# Nanobody changes against an ANTAR domain-containing protein from Blastococcus

A helical methionine, flanked by aliphatic and charged side chains, marked the binding site on this ANTAR domain-containing protein from Blastococcus. The binder was a nanobody (VHH), numbered here sequentially along its chain, as is the target. All structures and binding outcomes were computed by a model, and none was measured experimentally.

Target sequence: MVDPTGASEDEVAQLRRELGMVTRQAAHLERALASNRRIGVAVGIVMERHKVTADDAFGVLVKLSMERNEKLRDVAERIVGTGELPRPG

Starting nanobody: QVKLEESGGGLVQAGRSLRLSCAASEHDFIDYAFGWFRQAPGKERESVAVITDGGDFTSYADSVKGRFTISRDNAKKTLYLQMNSLKPEDTAVYYCAAINVYPDDEPSWGQGTQVTVSS

In silico complex, binder last:
């Protein structure tokens, strides 16, 4: 005989935590998708200018983001907008 | 934002080794790229080593290549910097940095750990 309520208080609390995590991840992915076009163009510019793989080019963007204390999207937009790369370090 | 805490700094003789750790307090550790930066007195902060979220890309400053190794342990949510053959020029405050590789986050920084290399 199953419990008519279907869930204990512990189960509800766990489901709330899980829902919170999934909701945050979904919002994060949605923002990432909205900016992916610019990041992808920047990766392509770096790949061509330095003749490196996409993974290496992405690593360059990550390094620049940390060095400049800027969001990854903002670094990408600067590269796309100027066509110039800072010196690799 | 992820919270970062460095440890493992201290005073060490030139030629010796030291390992720095950076503990991250975030569930989504695997979504972050990390780096180690350092700042000597009177100088600007400089990149020492970077590792991407997948670990496929690592980068090192020329001055530390062959001596320092960045690594990550996703299960322990910890970033490491192994520093071998230390030189007095390596003396600095060392900071770990993290960035979520999905857009809209600024990099996060730890408070720093002092490394002093004596002659």
């Amino acid at each position: 005989m199953v419990d008519p309520t279907g869930a204990s208080e512990d189960e509800v609390a766990q489901l709330r935590r899980e829902l919170g995590m999934v909701t945050r991840q979904a919002a994060h992915l949605e923002r990432a998708l909205a900016s992916n076009r610019r990041i992808g163009v920047a990766v392509g510019i770096v790949m061509e200018r330095h003749k490196v793989t996409a993974d290496d080019a992405f690593g360059v963007l990550v390094k620049l983001s940390m060095e400049r204390n800027e969001k990854l999207r903002d670094v990408a937009e600067r590269i796309v907008g100027t066509g110039e790369l800072p010196r690799p370090g | 934002q992820v919270k970062l805490e460095e440890s493992g700094g201290g005073l060490v003789q030139a030629g010796r080794s030291l390992r720095l750790s950076c503990a991250a307090s975030e569930h989504d550790f695997i979504d972050y790229a990390f780096g180690w930066f350092r700042q000597a007195p009177g100088k600007e902060r400089e990149s020492v080593a970077v590792i991407t979220d997948g670990g496929d890309f690592t980068s090192y400053a020329d001055s530390v290549k062959g001596r320092f190794t960045i690594s990550r342990d996703n299960a322990k949510k910890t970033l490491y910097l192994q520093m071998n053959s230390l030189k007095p020029e390596d003396t600095a405050v060392y900071y770990c940095a993290a960035i979520n590789v999905y857009p809209d986050d600024e990099p996060s920084w730890g408070q720093g750990t002092q490394v002093t290399v004596s002659s």

In the starting model, the target's Met66 lay against the binder's Phe37 (framework) and Ile99 (CDR3). CDR2 faced the target's helix from Asp55 to Lys63, while CDR3 reached its Asn69–Lys71 loop and, through binder Asp104, formed salt bridges with target Arg31 and Arg73. Each trial was made on the running best and compared with it.

## Trial 1: F57L/V101I

With F57L/V101I, the nanobody was predicted to bind more weakly. Phe57 in CDR2 had rested on target Asp56 and Gly59, and Val101 in CDR3 on target Phe58. The variant could not be placed reliably, so its contacts offered no explanation, and neither change could be singled out. The starting design was retained.

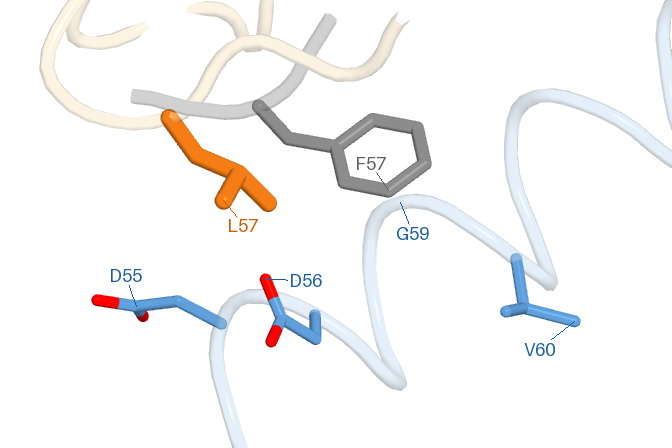
F57L near target Asp55, Asp56, Gly59 and Val60, with the old side chain gray, the new one orange and target residues blue. Each close-up shows one of several predicted models, with close polar atoms joined by dashes; the text follows the consensus of the predictions, so the two can differ.

## Trial 2: E106R

E106R left predicted affinity about the same. Glu106 in CDR3 had packed against target Lys71, whereas arginine only grazed Asn69, Glu70 and Lys71 of the target loop. Tolerance of a charge reversal suggested that this position supplied little electrostatic attraction. The change was not kept.

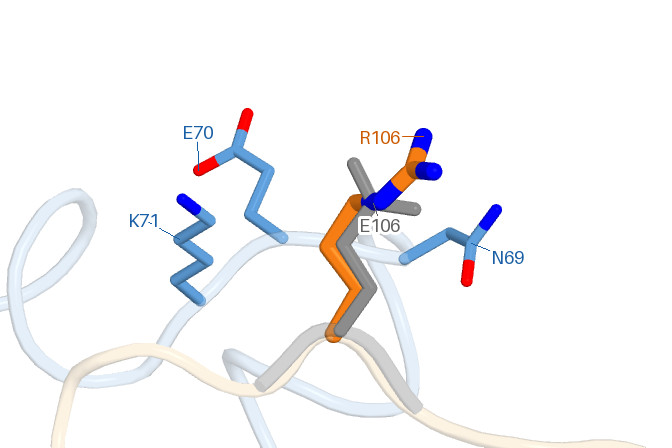
E106R beside target Asn69, Glu70 and Lys71, with the old binder laid onto the new pose.

## Trial 3: D56N

Predicted affinity was higher with D56N. The binder's Asp56 in CDR2 had placed its negative charge close to target Asp55. Asparagine, similar in size but neutral and able to donate hydrogen bonds, lay against Asp55 and hydrogen-bonded to it. A repulsion had apparently become an attraction, and this design became the running best.

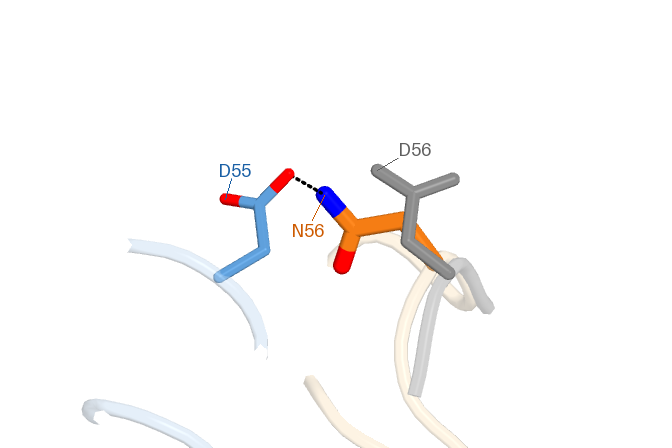
D56N next to target Asp55.

## Trial 4: F57Y

F57Y made no appreciable difference to predicted binding. Tyrosine covered target Asp56 and Gly59 as phenylalanine had, and its hydroxyl found no evident partner. The running best kept Phe57.

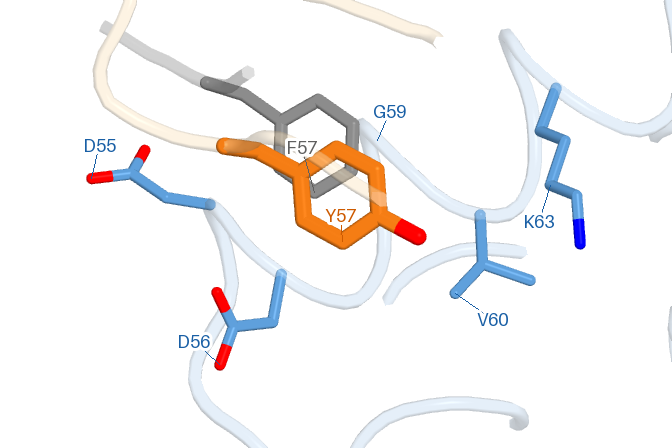
F57Y with target Asp55, Asp56, Gly59, Val60 and Lys63.

## Trial 5: G54N/I99V/N100H

The G54N/I99V/N100H variant was predicted to bind more tightly. In CDR2, Gly54 had made no stable contact, and asparagine just reached target Asp55. In CDR3, the smaller Val99 preserved the hydrophobic packing of isoleucine on target Met66 and Leu72, while neither residue at position 100 engaged the target consistently. Another amide near Asp55 may have helped, but the contributions were not separated. All three changes were carried forward.

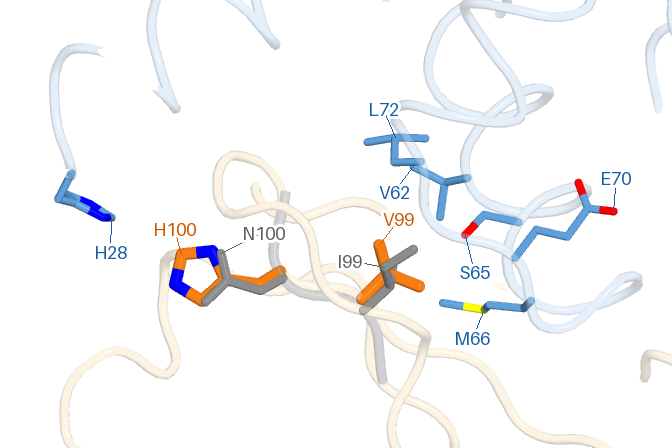
I99V/N100H with target His28, Val62, Ser65, Met66, Glu70 and Leu72.

## Trial 6: N54E

N54E lowered predicted affinity. The light contact between binder Asn54 and target Asp55 disappeared, and glutamate found no other. A carboxylate was probably unwelcome near this acidic patch, consistent with the benefit of removing one at binder position 56. Asn54 stayed.

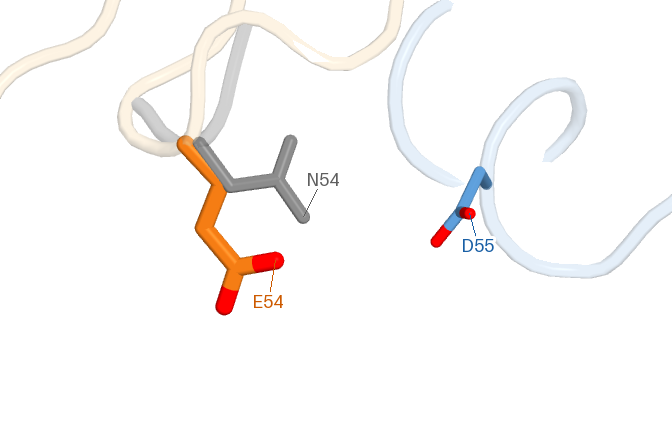
N54E near target Asp55.

## Trial 7: F57G

With F57G, predicted affinity was essentially unchanged. Without the ring that had covered target Asp56 and Gly59, glycine only brushed target Asp55 and Asp56, and binder Asn56 lost its hydrogen bond to Asp55. Elsewhere, binder Ser47, Val50 and Asp104 gained packing on target Lys63, Val62 and Leu72, respectively, which may have offset those losses. The ring appeared dispensable, but the change was not adopted.

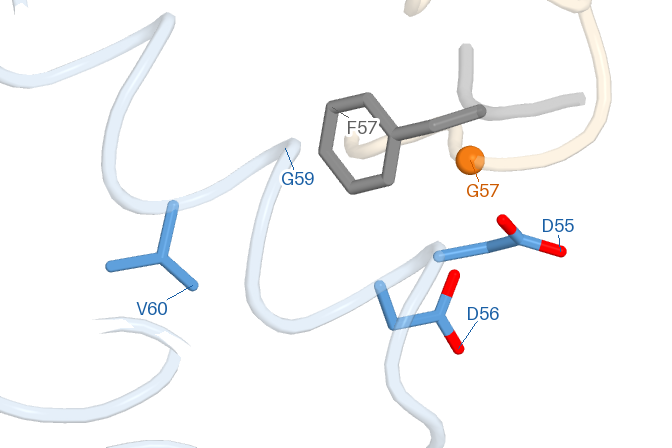
F57G with target Asp55, Asp56, Gly59 and Val60.

## Trial 8: G35Y/V101W

G35Y/V101W was predicted to bind far more weakly. Gly35 in CDR1 had sat at the fringe of target Met66, and Val101 against target Phe58. With large aromatics at both positions, the model found no dependable binding pose. Crowding was a plausible cause, although it could not be assigned to either position. Both changes were discarded.

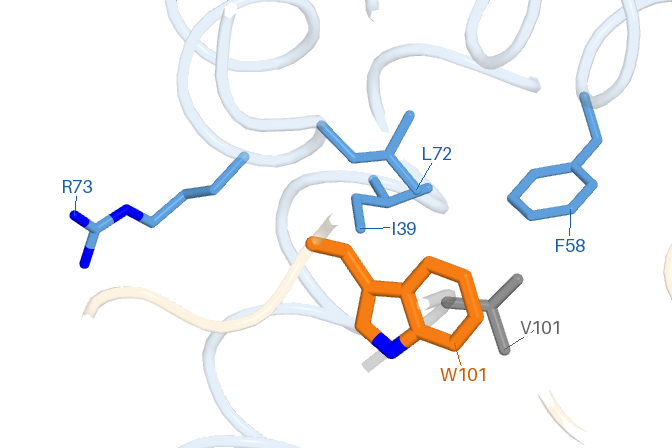
V101W with target Ile39, Phe58, Leu72 and Arg73, the variant laid onto the earlier design's pose.

## Trial 9: G35W

Predicted affinity was also much lower with G35W alone. The glycine's faint contact with target Met66 gave way to an uncertain pose. Glycine probably left room for the methionine that a bulky ring would fill, which could also account for the preceding trial without implicating Trp101. Gly35 was retained.

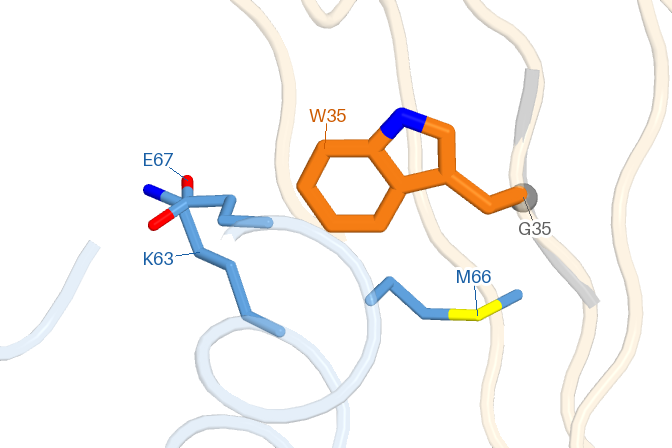
G35W with target Lys63, Met66 and Glu67.

## Trial 10: F57Y/P103K

Together, F57Y/P103K raised predicted affinity. Tyr57 kept the packing on target Asp56 and Gly59, and neither proline nor lysine at CDR3 position 103 made a lasting contact. The neighboring binder Asp104, however, gained a salt bridge with target Lys71. Because F57Y alone had been neutral in an earlier design, replacing the rigid proline may have let the loop position Asp104 better, although P103K was never tried alone. This variant became the running best.

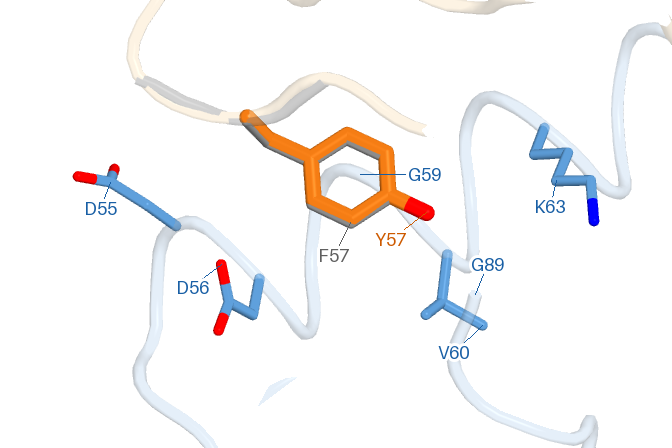
F57Y with target Asp55, Asp56, Gly59, Val60, Lys63 and Gly89, the old binder laid onto the new pose.

## Trial 11: D105E

The D105E variant was predicted to bind about as tightly as the running best. Asp105 in CDR3 had skimmed target Lys71, and the longer glutamate skimmed both Lys71 and Leu72. The extra reach produced no salt bridge, and the change was dropped.

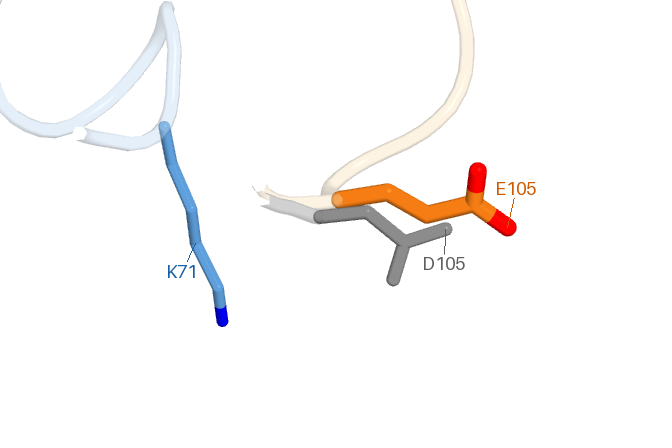
D105E near target Lys71.

## Trial 12: E106P

Predicted affinity held level with E106P. Proline lay against target Lys71 just as glutamate had, again suggesting that the charge at binder position 106 mattered little. Glu106 remained in the running best.

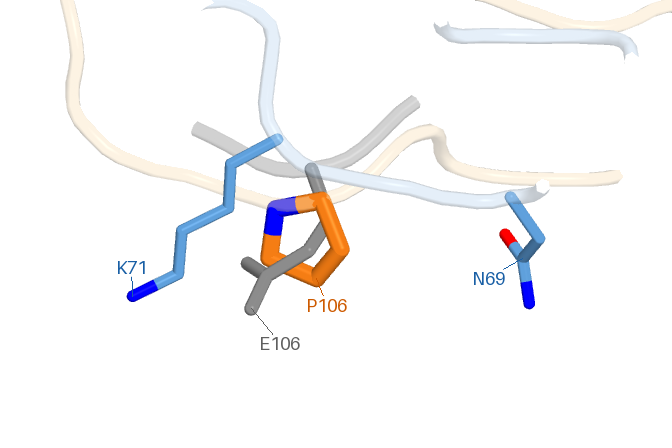
E106P beside target Asn69 and Lys71.

## Trial 13: F34L/E106P

F34L/E106P had little effect on predicted binding. Position 34 in CDR1 was marginal to target Met66 with either side chain, and Pro106 again kept the contact with target Lys71. Binder Val99 lost its packing on Met66, at no evident net cost. Since E106P alone had been neutral, Leu34 also appeared tolerated. Neither was kept.

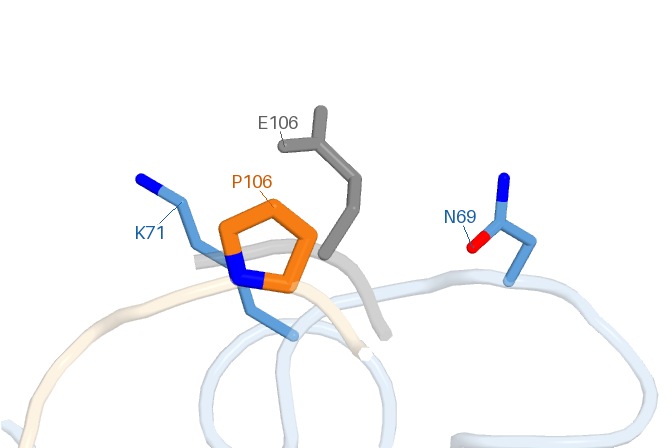
E106P, from the F34L/E106P variant, with target Asn69 and Lys71.

## Trial 14: A33S

With A33S, the nanobody was predicted to bind about equally well. Both alanine and serine at this CDR1 position packed on target Val62. A small side chain seemed sufficient, and the hydroxyl offered little to a nonpolar neighbor. Ala33 stayed.

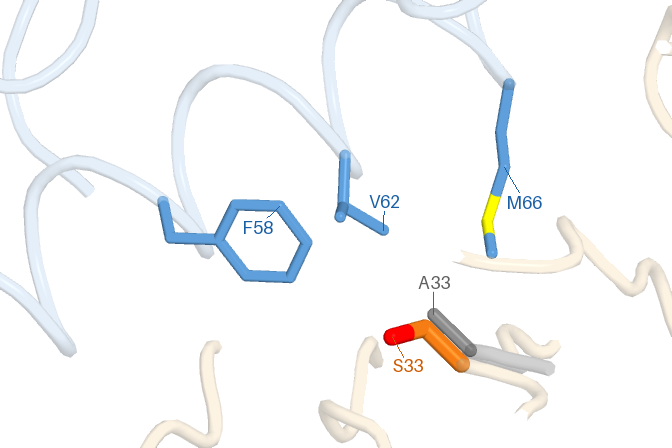
A33S with target Phe58, Val62 and Met66.

## Trial 15: F34M/D104Y

Predicted affinity was lower for F34M/D104Y. Met34, like phenylalanine, scarcely reached target Met66. Asp104 had formed salt bridges with target Lys71 and Arg73; tyrosine instead lay across target Ala32, Ser35, Asn36, Ile39, Leu72 and Arg73 and hydrogen-bonded to Asn36. Binder Val50 gained contact with Met66, while binder Asn54 lost the hydrogen bond it had by then formed with target Asp55. The broader packing apparently did not repay the lost polar interactions, though F34M may have contributed. The variant was set aside.

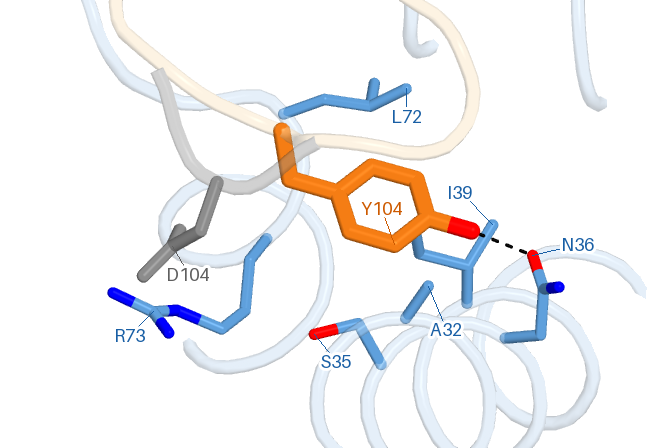
D104Y with target Ala32, Ser35, Asn36, Ile39, Leu72 and Arg73, the old binder laid onto the new pose.

## Trial 16: Y57N/D104H

Y57N/D104H brought a large fall in predicted affinity. Asn57 exchanged the ring's packing on target Asp56 and Gly59 for a hydrogen bond to that aspartate. His104 contacted target Ser35, Ile39 and Arg73 and hydrogen-bonded to Asn36, but formed no salt bridges. Binder Asn54 and Asn56 also lost their hydrogen bonds to target Asp55. Weakening both polar anchors together could explain the size of the fall. Neither change was carried forward.

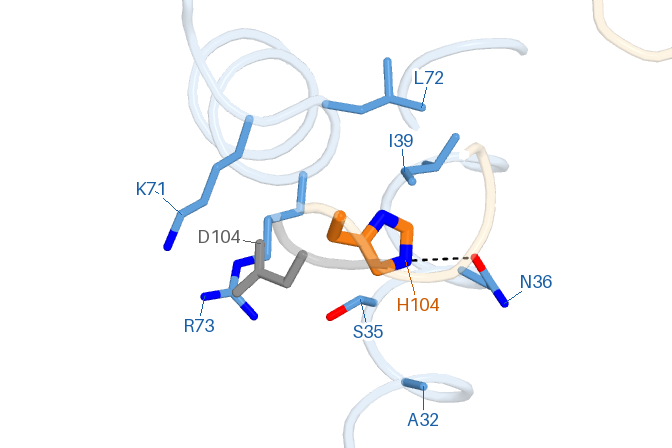
D104H with target Ala32, Ser35, Asn36, Ile39, Lys71, Leu72 and Arg73.

## Trial 17: S59E/D104W/P107N

The S59E/D104W/P107N variant was predicted to bind much more weakly. In CDR2, Glu59 turned serine's slight contact with target Lys63 into a salt bridge, and Thr52 gained packing on target Phe58. In CDR3, Asn107 traded proline's packing on target Asn69 and Glu70 for hydrogen bonds to Ser65 and the backbone of Ser65 and Glu70. Trp104 merely rested on target Arg73, without the salt bridges, and binder Glu106 lost contact with target Lys71. The CDR3 losses probably outweighed the new bonds, but no change was isolated and none was kept.

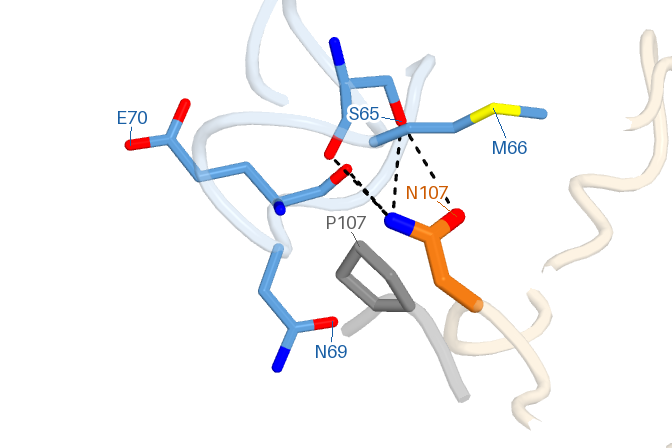
P107N with target Ser65, Met66, Asn69 and Glu70.

## Trial 18: N54L/D104S/E106D

With N54L/D104S/E106D, the nanobody was predicted to bind more weakly. Leu54 could not reproduce asparagine's hydrogen bond to target Asp55, and Ser104 gave up the salt bridges, only grazing target Ser35, Lys71 and Arg73. Asp106 preserved the packing on Lys71, and binder Thr52 gained contact with target Phe58. That a small residue at position 104 also accompanied a decline pointed to lost charge more than crowding, although Leu54 could share responsibility. The running best was unchanged.

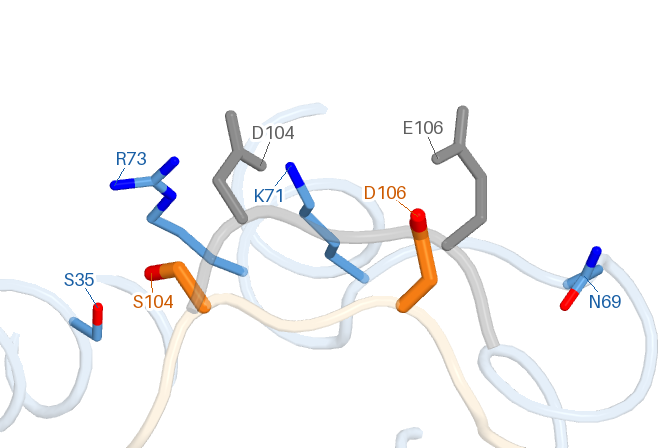
D104S/E106D with target Ser35, Asn69, Lys71 and Arg73.

## The final design

The best design overall came from trial 10 and carried G54N/D56N/F57Y/I99V/N100H/P103K. It was predicted to bind far more tightly than the starting nanobody, and its interface was modelled with confidence.

Final nanobody: QVKLEESGGGLVQAGRSLRLSCAASEHDFIDYAFGWFRQAPGKERESVAVITDNGNYTSYADSVKGRFTISRDNAKKTLYLQMNSLKPEDTAVYYCAAVHVYKDDEPSWGQGTQVTVSS

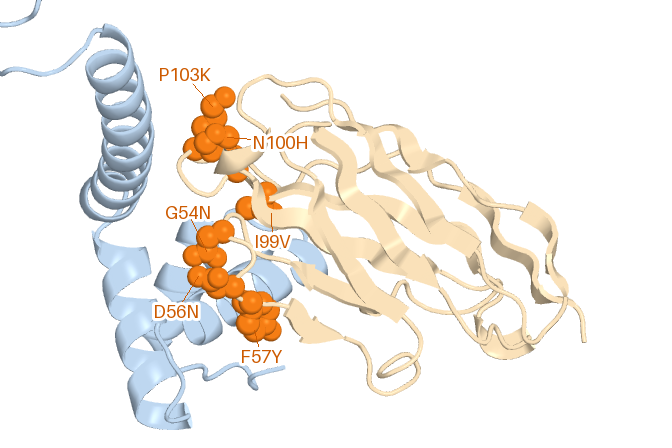
The whole final complex, with the target pale blue, the binder pale orange and side chains that differ from the start as orange spheres.

## What the predictions favored at this site

The predictions favored a hydrophobic center between two polar anchors. Binder Phe37, Ala97 and Val99 packed around target Met66, with Val99 also on Leu72, Val101 on Phe58 and a small residue at binder position 33 on Val62. Binder Val50 met target Lys63, while Pro107 and Trp109 held the target loop around Asn69. Glycine suited binder position 35, where both variants bearing an aromatic had much lower predicted affinity.

At one anchor, target Asp55 favored neutral hydrogen-bond donors, supplied by binder Asn54 and Asn56; acidic residues fared worse at both positions. At the other, target Lys71 and Arg73 paired with binder Asp104. Every variant lacking that aspartate was predicted to bind more weakly, although each also carried other changes. Binder positions 57 and 106 were more permissive, and replacing Pro103 may have helped indirectly.

The models therefore argued against bulk at binder position 35, negative charge facing target Asp55, and trading the salt bridges at binder position 104 for broader packing.